The target is the bacterial ribonuclease VapC: MIVLDTNVVSEFMQPDPDGRVHAWLDELRTQEVWTAAPVVAELSLGIALLPVGAKRRLLTENFARVLDGFRERILPFATPDAIEYGRIVAGRRAAGRPISIGDAQIAAIAVRADAVIATRNVRDFEGTGARVVNPWLPEEER

The starting design is a 66-residue minibinder: MSDEERRRLRRKMFEELRKIMELAKDLPPEEQERILEEAQEVFERVMGEDQLLRFQLYVARNFRIR

Predicted structure:
Amino acid sequence: MIVLDTNVVSEFMQPDPDGRVHAWLDELRTQEVWTAAPVVAELSLGIALLPVGAKRRLLTENFARVLDGFRERILPFATPDAIEYGRIVAGRRAAGRPISIGDAQIAAIAVRADAVIATRNVRDFEGTGARVVNPWLPEEER
Amino acid sequence: MSDEERRRLRRKMFEELRKIMELAKDLPPEEQERILEEAQEVFERVMGEDQLLRFQLYVARNFRIR
Repeated sequence: MIVLDTNVVSEFMQPDPDGRVHAWLDELRTQEVWTAAPVVAELSLGIALLPVGAKRRLLTENFARVLDGFRERILPFATPDAIEYGRIVAGRRAAGRPISIGDAQIAAIAVRADAVIATRNVRDFEGTGARVVNPWLPEEER
Repeated sequence: MSDEERRRLRRKMFEELRKIMELAKDLPPEEQERILEEAQEVFERVMGEDQLLRFQLYVARNFRIR
């Protein structure tokens, strides 16, 4: 099970001639590809903050397509995840490396699901207990 | 079907969709959306309903219909 972080999901909502993330995703079984409710929330907020215009319309349409494609493969943030979230945030604060609310929620979900987080920003998840891969790196460095 | 055969078939179906949408580019946006809906139904039949994510990601990346 792989959970796509916001920056990975965003890659599929806009045109991108660089195929590294797409080639990586193409190698995966579709049943392994998930995202999480905090990722959906971040994307929804980012679109809602855009001024009315062509970009907002495009991203609104593409967001709807991406959600339809995931179907039931969107992990919730439920009570057991909320408990794990507290442990993760406390651990990062104790290390002097505060973590964002969104990233801590994603990490909590992934740890509990025994899932790997796919993200461009591997450092954002250090010390959370989550396993992480960077799809922008060559296969041998992921 | 092997994973390699599945990926090959998926890529071929997307190549044909791209050609169809190029031919349809001058149709009204409503008609272009209808073509995509029909293509989605065909794609799900051929590839399986569990592959819908691949179709939606391809459309989002490659087509802009106003």

The site on VapC combines hydrophobic residues, including F12, L25, V66 and F70, with charged ones such as D26, R65, D68 and R71. The binder lays its third helix across this surface, while helix 1 reaches the target's D26 and R29, and helix 2 its R65 and R71. Every structure and binding outcome here is computed, not measured.

## Mutant 1: R7A

We begin in binder helix 1 with R7A, and predicted affinity falls. The arginine only grazes the target's D26 and E27, yet with alanine the complex cannot be modelled reliably. Such light contact hardly explains the loss, though a long side chain may help beside these acids.

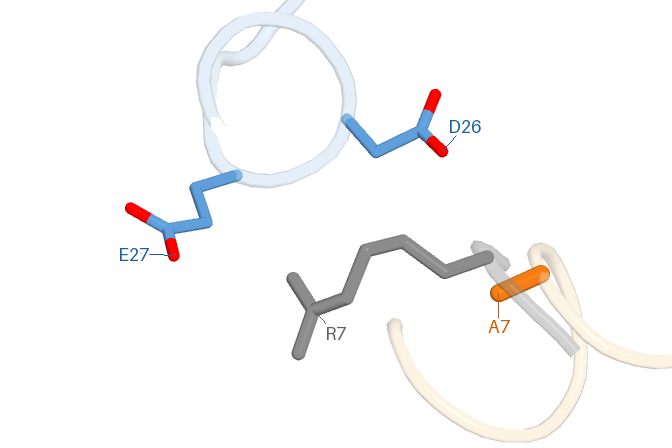
R7A near the target's D26 and E27, with the old side chain gray, the new one orange and target residues blue. In every panel, a dashed line is a polar contact in that particular model; the description keeps to bonds found in a majority of the models.

## Mutant 2: A60K

A60K, in helix 3, is computed to be unfavorable. The alanine rests against the target's N62 and hydrogen-bonds to it through its backbone. Lysine yields no dependable pose, perhaps because its charge is unwelcome near the target's F12, M13 and R65.

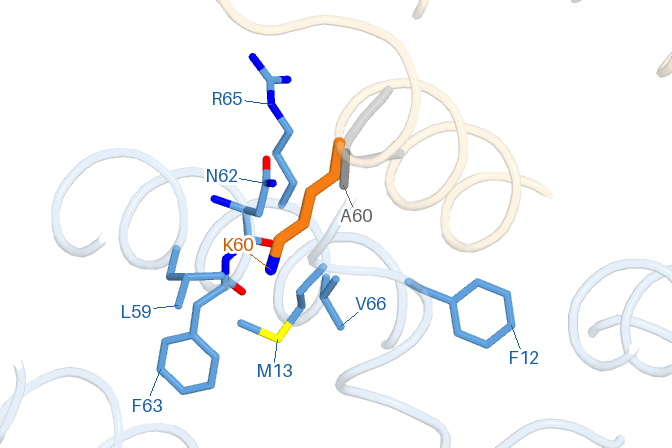
A60K laid onto the earlier design's pose, near the target's F12, M13, N62 and R65.

## Mutant 3: R7P

R7P is inferior to the starting design by the score. The arginine's faint contact with the target's D26 and E27 again gives way to an uncertain pose. Proline, like alanine, has little reach, and it may also distort helix 1.

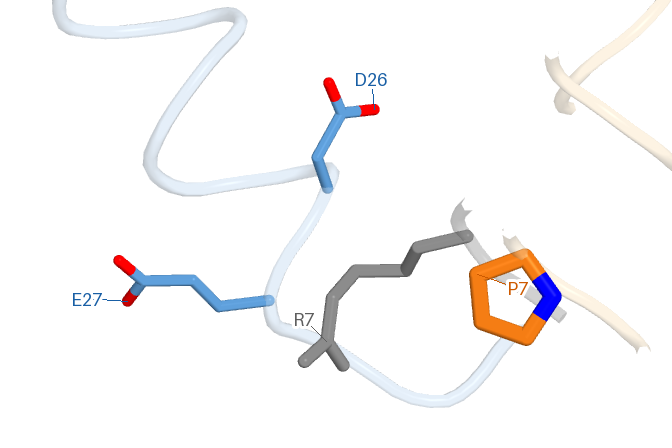
R7P beside the target's D26 and E27.

## Mutant 4: Q40K

With Q40K in helix 2, predicted affinity rises. Glutamine merely brushes the target's D68, whereas lysine forms a salt bridge with it. That pairing seems to outweigh the nearby positive charge of the target's R71 and the loss of binder L52's packing on D68 and G69. This becomes the running best.

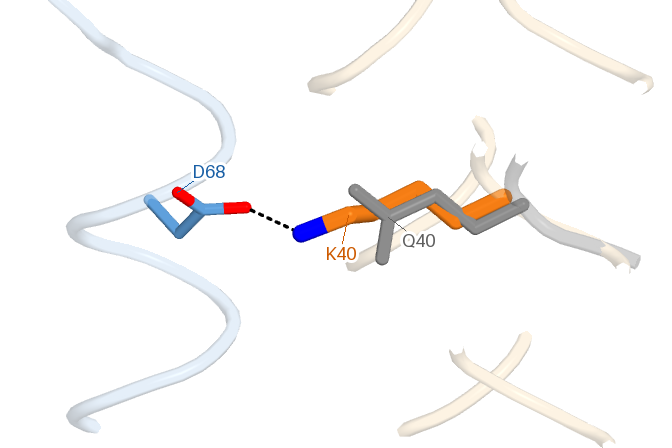
Q40K and the target's D68.

## Mutant 5: I65L

I65L, in the binder's tail, is predicted to be tolerated, with no real change. Neither side chain keeps a lasting hold on the target, and binder R54 loses a hydrogen bond to the target's L28 backbone at no evident cost. We keep isoleucine.

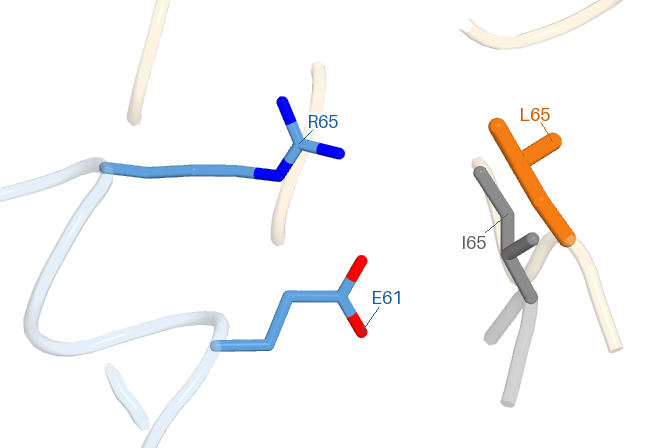
I65L with the target's E61 and R65.

## Mutant 6: R54K

R54K, in helix 3, brings a predicted loss. Arginine hydrogen-bonds to the backbone of the target's L25 and L28. Lysine keeps the L28 bond but shifts from L25 to D26, and binder R7 stops packing on D26. Leaving L25 may be part of the cost. Arginine stays.

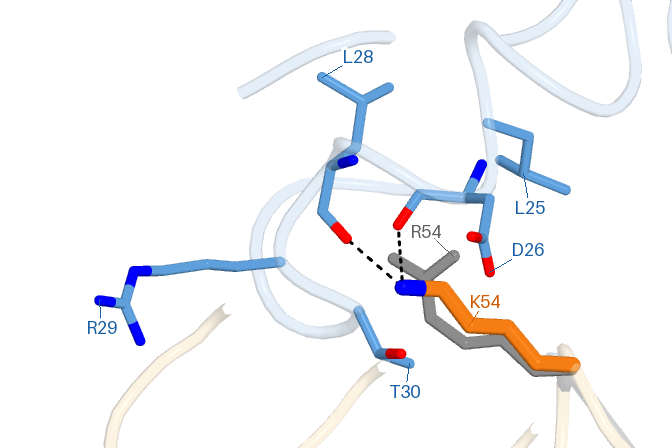
R54K beside the target's L25, D26 and L28.

## Mutant 7: A60D

A60D is predicted to be severely damaging. Alanine's packing on the target's N62 is replaced by no trustworthy pose at all. Aspartate is costly to strip of water, so this partly hydrophobic spot may reject either charge.

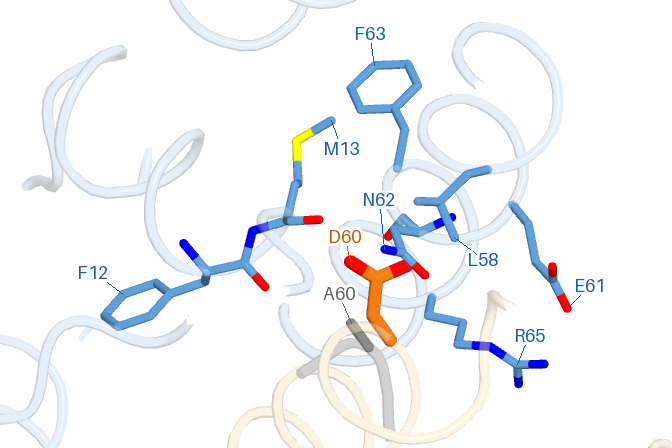
A60D laid onto the earlier design's pose, near the target's F12, M13, E61 and N62.

## Mutant 8: E49K

Predicted affinity falls sharply with E49K, at the start of helix 3. The glutamate makes only passing contact with the target's R71, but lysine leaves the binder without a convincing placement. Repulsion from the target's R71 and R73 is a plausible cause.

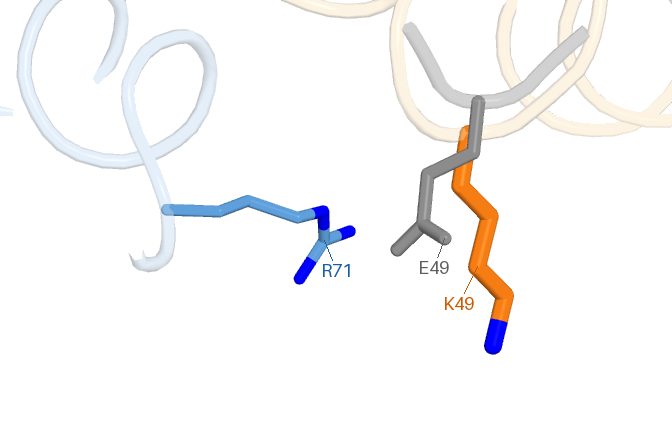
E49K and the target's R71.

## Mutant 9: A60Y

A60Y gives a large predicted loss. Where alanine fits against the target's N62, tyrosine produces no reliable complex. Its long, rigid ring and polar hydroxyl are probably more than this space accepts.

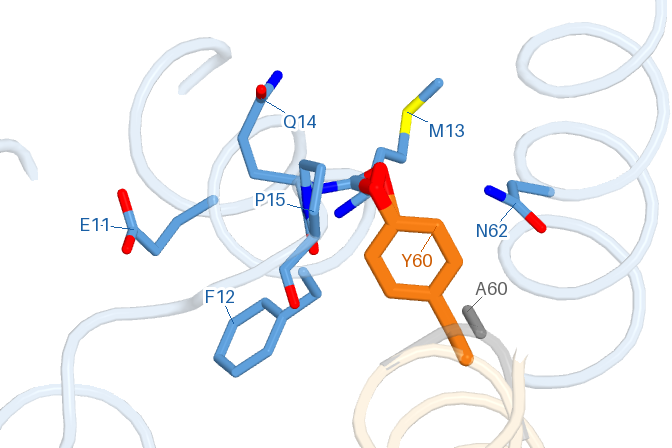
A60Y among the target's F12, M13, Q14 and N62.

## Mutant 10: R11T

R11T, in helix 1, leaves predicted affinity essentially level. Threonine gives up the salt bridge to the target's D26 and makes no persistent contact. Binder R54 now pairs with D26, which may compensate. The running best is unchanged.

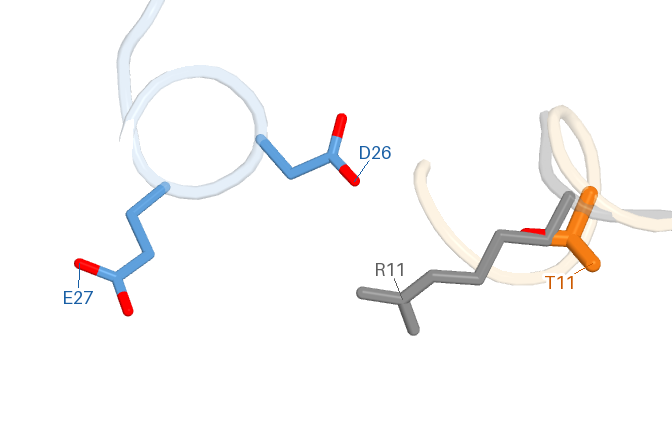
R11T near the target's D26 and E27.

## Mutant 11: L52V

L52V, in helix 3, is superior by the score. Both leucine and valine pack against the target's R71, so the contacts do not explain the gain. The shorter side chain may simply fit more comfortably. V52 joins K40 in the running best.

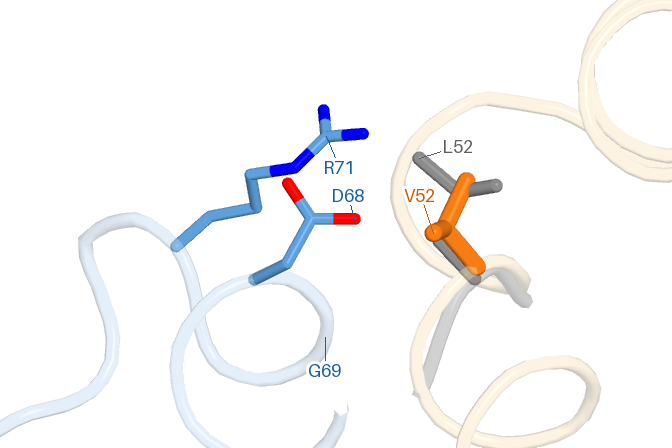
L52V beside the target's D68, G69 and R71.

## Mutant 12: E44F and R61M

Together, E44F in helix 2 and R61M in helix 3 are computed to be unfavorable. Phenylalanine forfeits the salt bridge to the target's R71, and binder V52 loses its packing there too. Methionine keeps the arginine's contacts with the target's P17 and H22 and adds F12. The broken bridge is a likely suspect, but we cannot separate the two substitutions, and neither is kept.

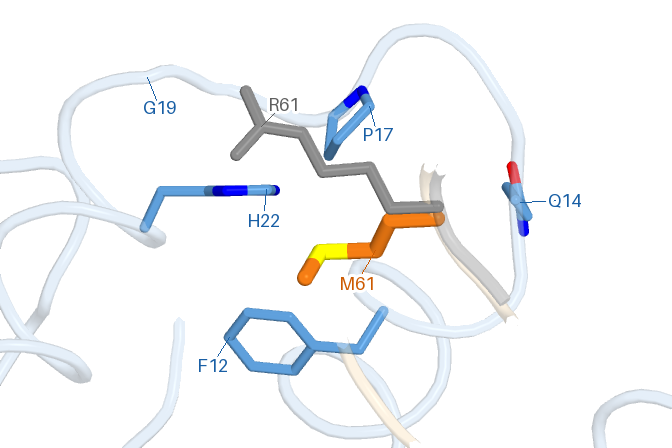
R61M with the target's F12, P17 and H22.

## Mutant 13: R54H

R54H is neutral by the score. Histidine drops the arginine's hydrogen bonds to the target's L25 and L28 backbone, but still packs on L25 and hydrogen-bonds to T30. Those backbone bonds therefore look dispensable. The running best retains arginine.

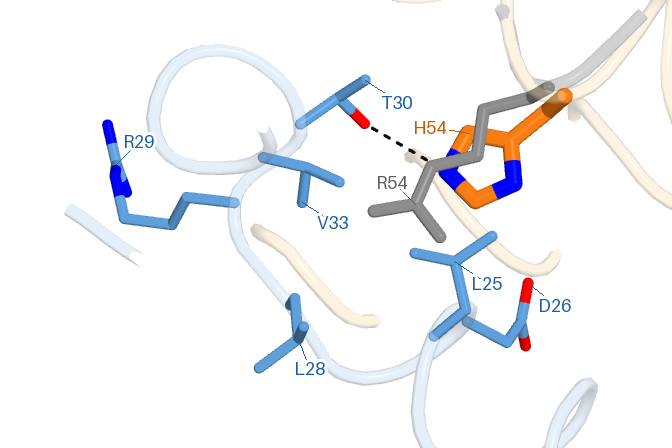
R54H near the target's L25, L28 and T30.

## Mutant 14: A60I

For A60I, predicted affinity rises. Isoleucine preserves the packing on the target's N62 and extends it to R65. Uncharged and more compact than tyrosine, it seems to fill space that lysine, aspartate and tyrosine cannot use. Elsewhere, binder E49 moves its salt bridge from the target's R71 to R73. We carry I60 forward.

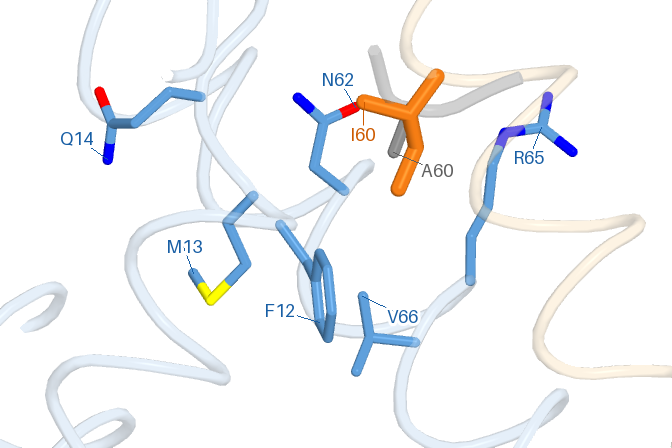
A60I among the target's F12, M13, N62 and R65.

## Mutant 15: R54L

R54L is predicted to make little difference. Leucine cannot make the arginine's hydrogen bond to the target's L25 backbone, but it packs on L25 and T30, while helix 1 loses several contacts with D26. Histidine and leucine both stay against L25 and lysine does not, suggesting that this packing matters more than charge. The substitution is not adopted.

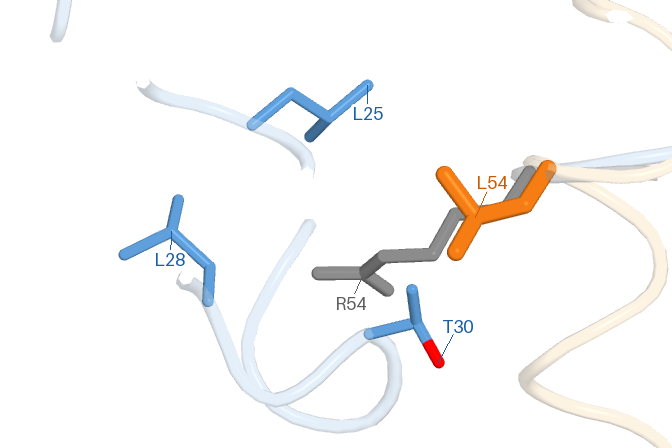
R54L with the target's L25, L28 and T30.

## Mutant 16: L57N

L57N, in helix 3, is computed to be strongly unfavorable. Leucine packs on the target's F12 and H22, whereas asparagine hydrogen-bonds to H22 and the F12 backbone. The new bonds apparently cannot repay the loss of hydrophobic burial, so leucine remains.

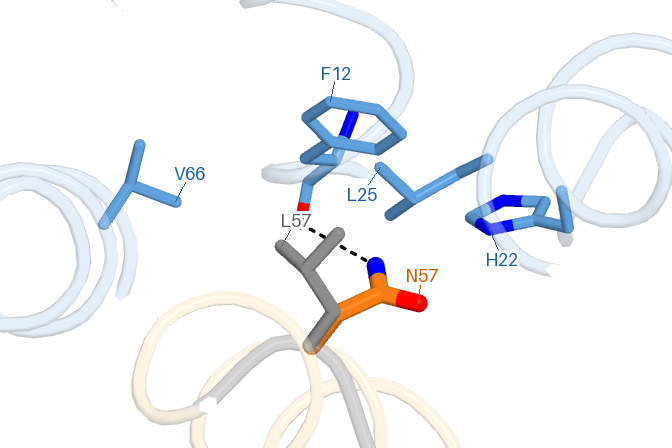
L57N among the target's F12, H22, L25 and V66.

## Mutant 17: D3S

Predicted affinity holds steady with D3S, near the start of helix 1. Serine still touches the target's R29 but lacks the aspartate's hydrogen bonds to T30, which seem to contribute little. We stay with aspartate.

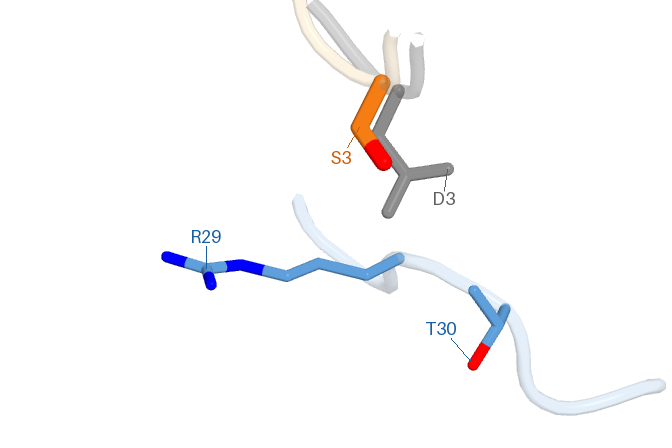
D3S beside the target's R29 and T30.

## Mutant 18: R7Y and R11Y

R7Y and R11Y, both in helix 1, bring a predicted gain. R7 packs on the target's D26, while Y7 also hydrogen-bonds to it and packs on R29. Y11 surrenders the salt bridge to D26 and finds no stable partner, and binder R6 gains contact with the target's T30. The contacts point toward Y7, but neither tyrosine is tested alone. Both enter the running best.

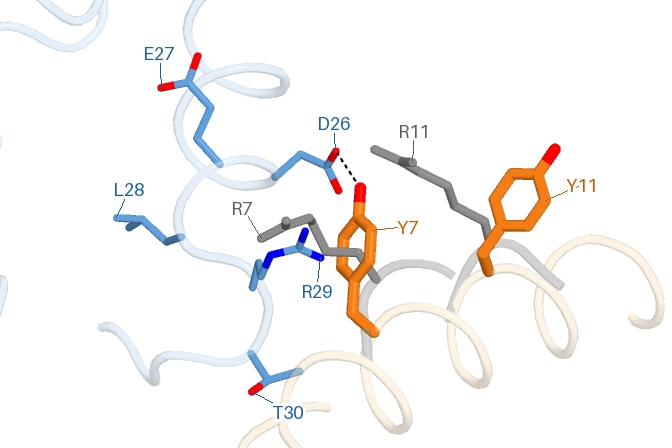
R7Y and R11Y near the target's D26, E27, R29 and T30.

## What the target wants

The best design overall carries R7Y, R11Y, Q40K, L52V and A60I. It is far superior to the start by the score, and its interface is modelled with confidence.

Its sequence is: MSDEERYRLRYKMFEELRKIMELAKDLPPEEQERILEEAKEVFERVMGEDQVLRFQLYVIRNFRIR

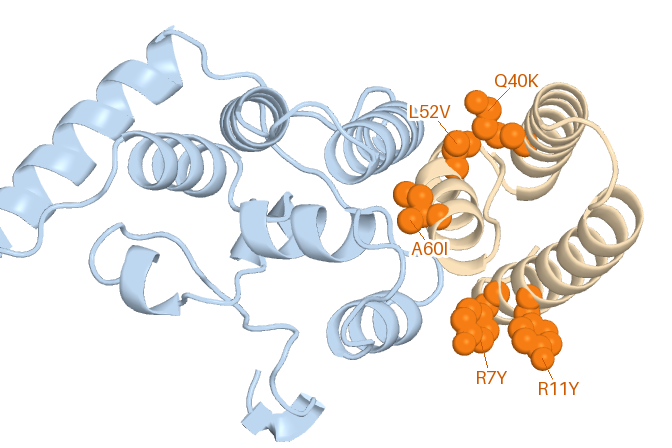
The final complex, with the target pale blue, the binder pale orange and the side chains that differ from the start as orange spheres.

The predictions favor a hydrophobic face on binder helix 3: L57 against the target's F12 and H22, I60 against N62 and R65, and V52 against G69 and R71. Binder L53, never varied, covers the target's V66 and F70. Position 54 accepts arginine, histidine or leucine, all of which pack on the target's L25.

Around that face, they favor complementary charges: binder K40 for the target's D68, and E44 and E49 for its R71 and R73, although E44 is changed only in a pair. In helix 1, they favor a large side chain at position 7 beside the target's D26, with tyrosines at 7 and 11 the best combination tried. Binder positions 3, 11 and 65 appear forgiving.

The choices predicted to weaken binding are lysine, aspartate or tyrosine at binder position 60, polar asparagine at 57, lysine at 49 or 54, and alanine or proline at 7.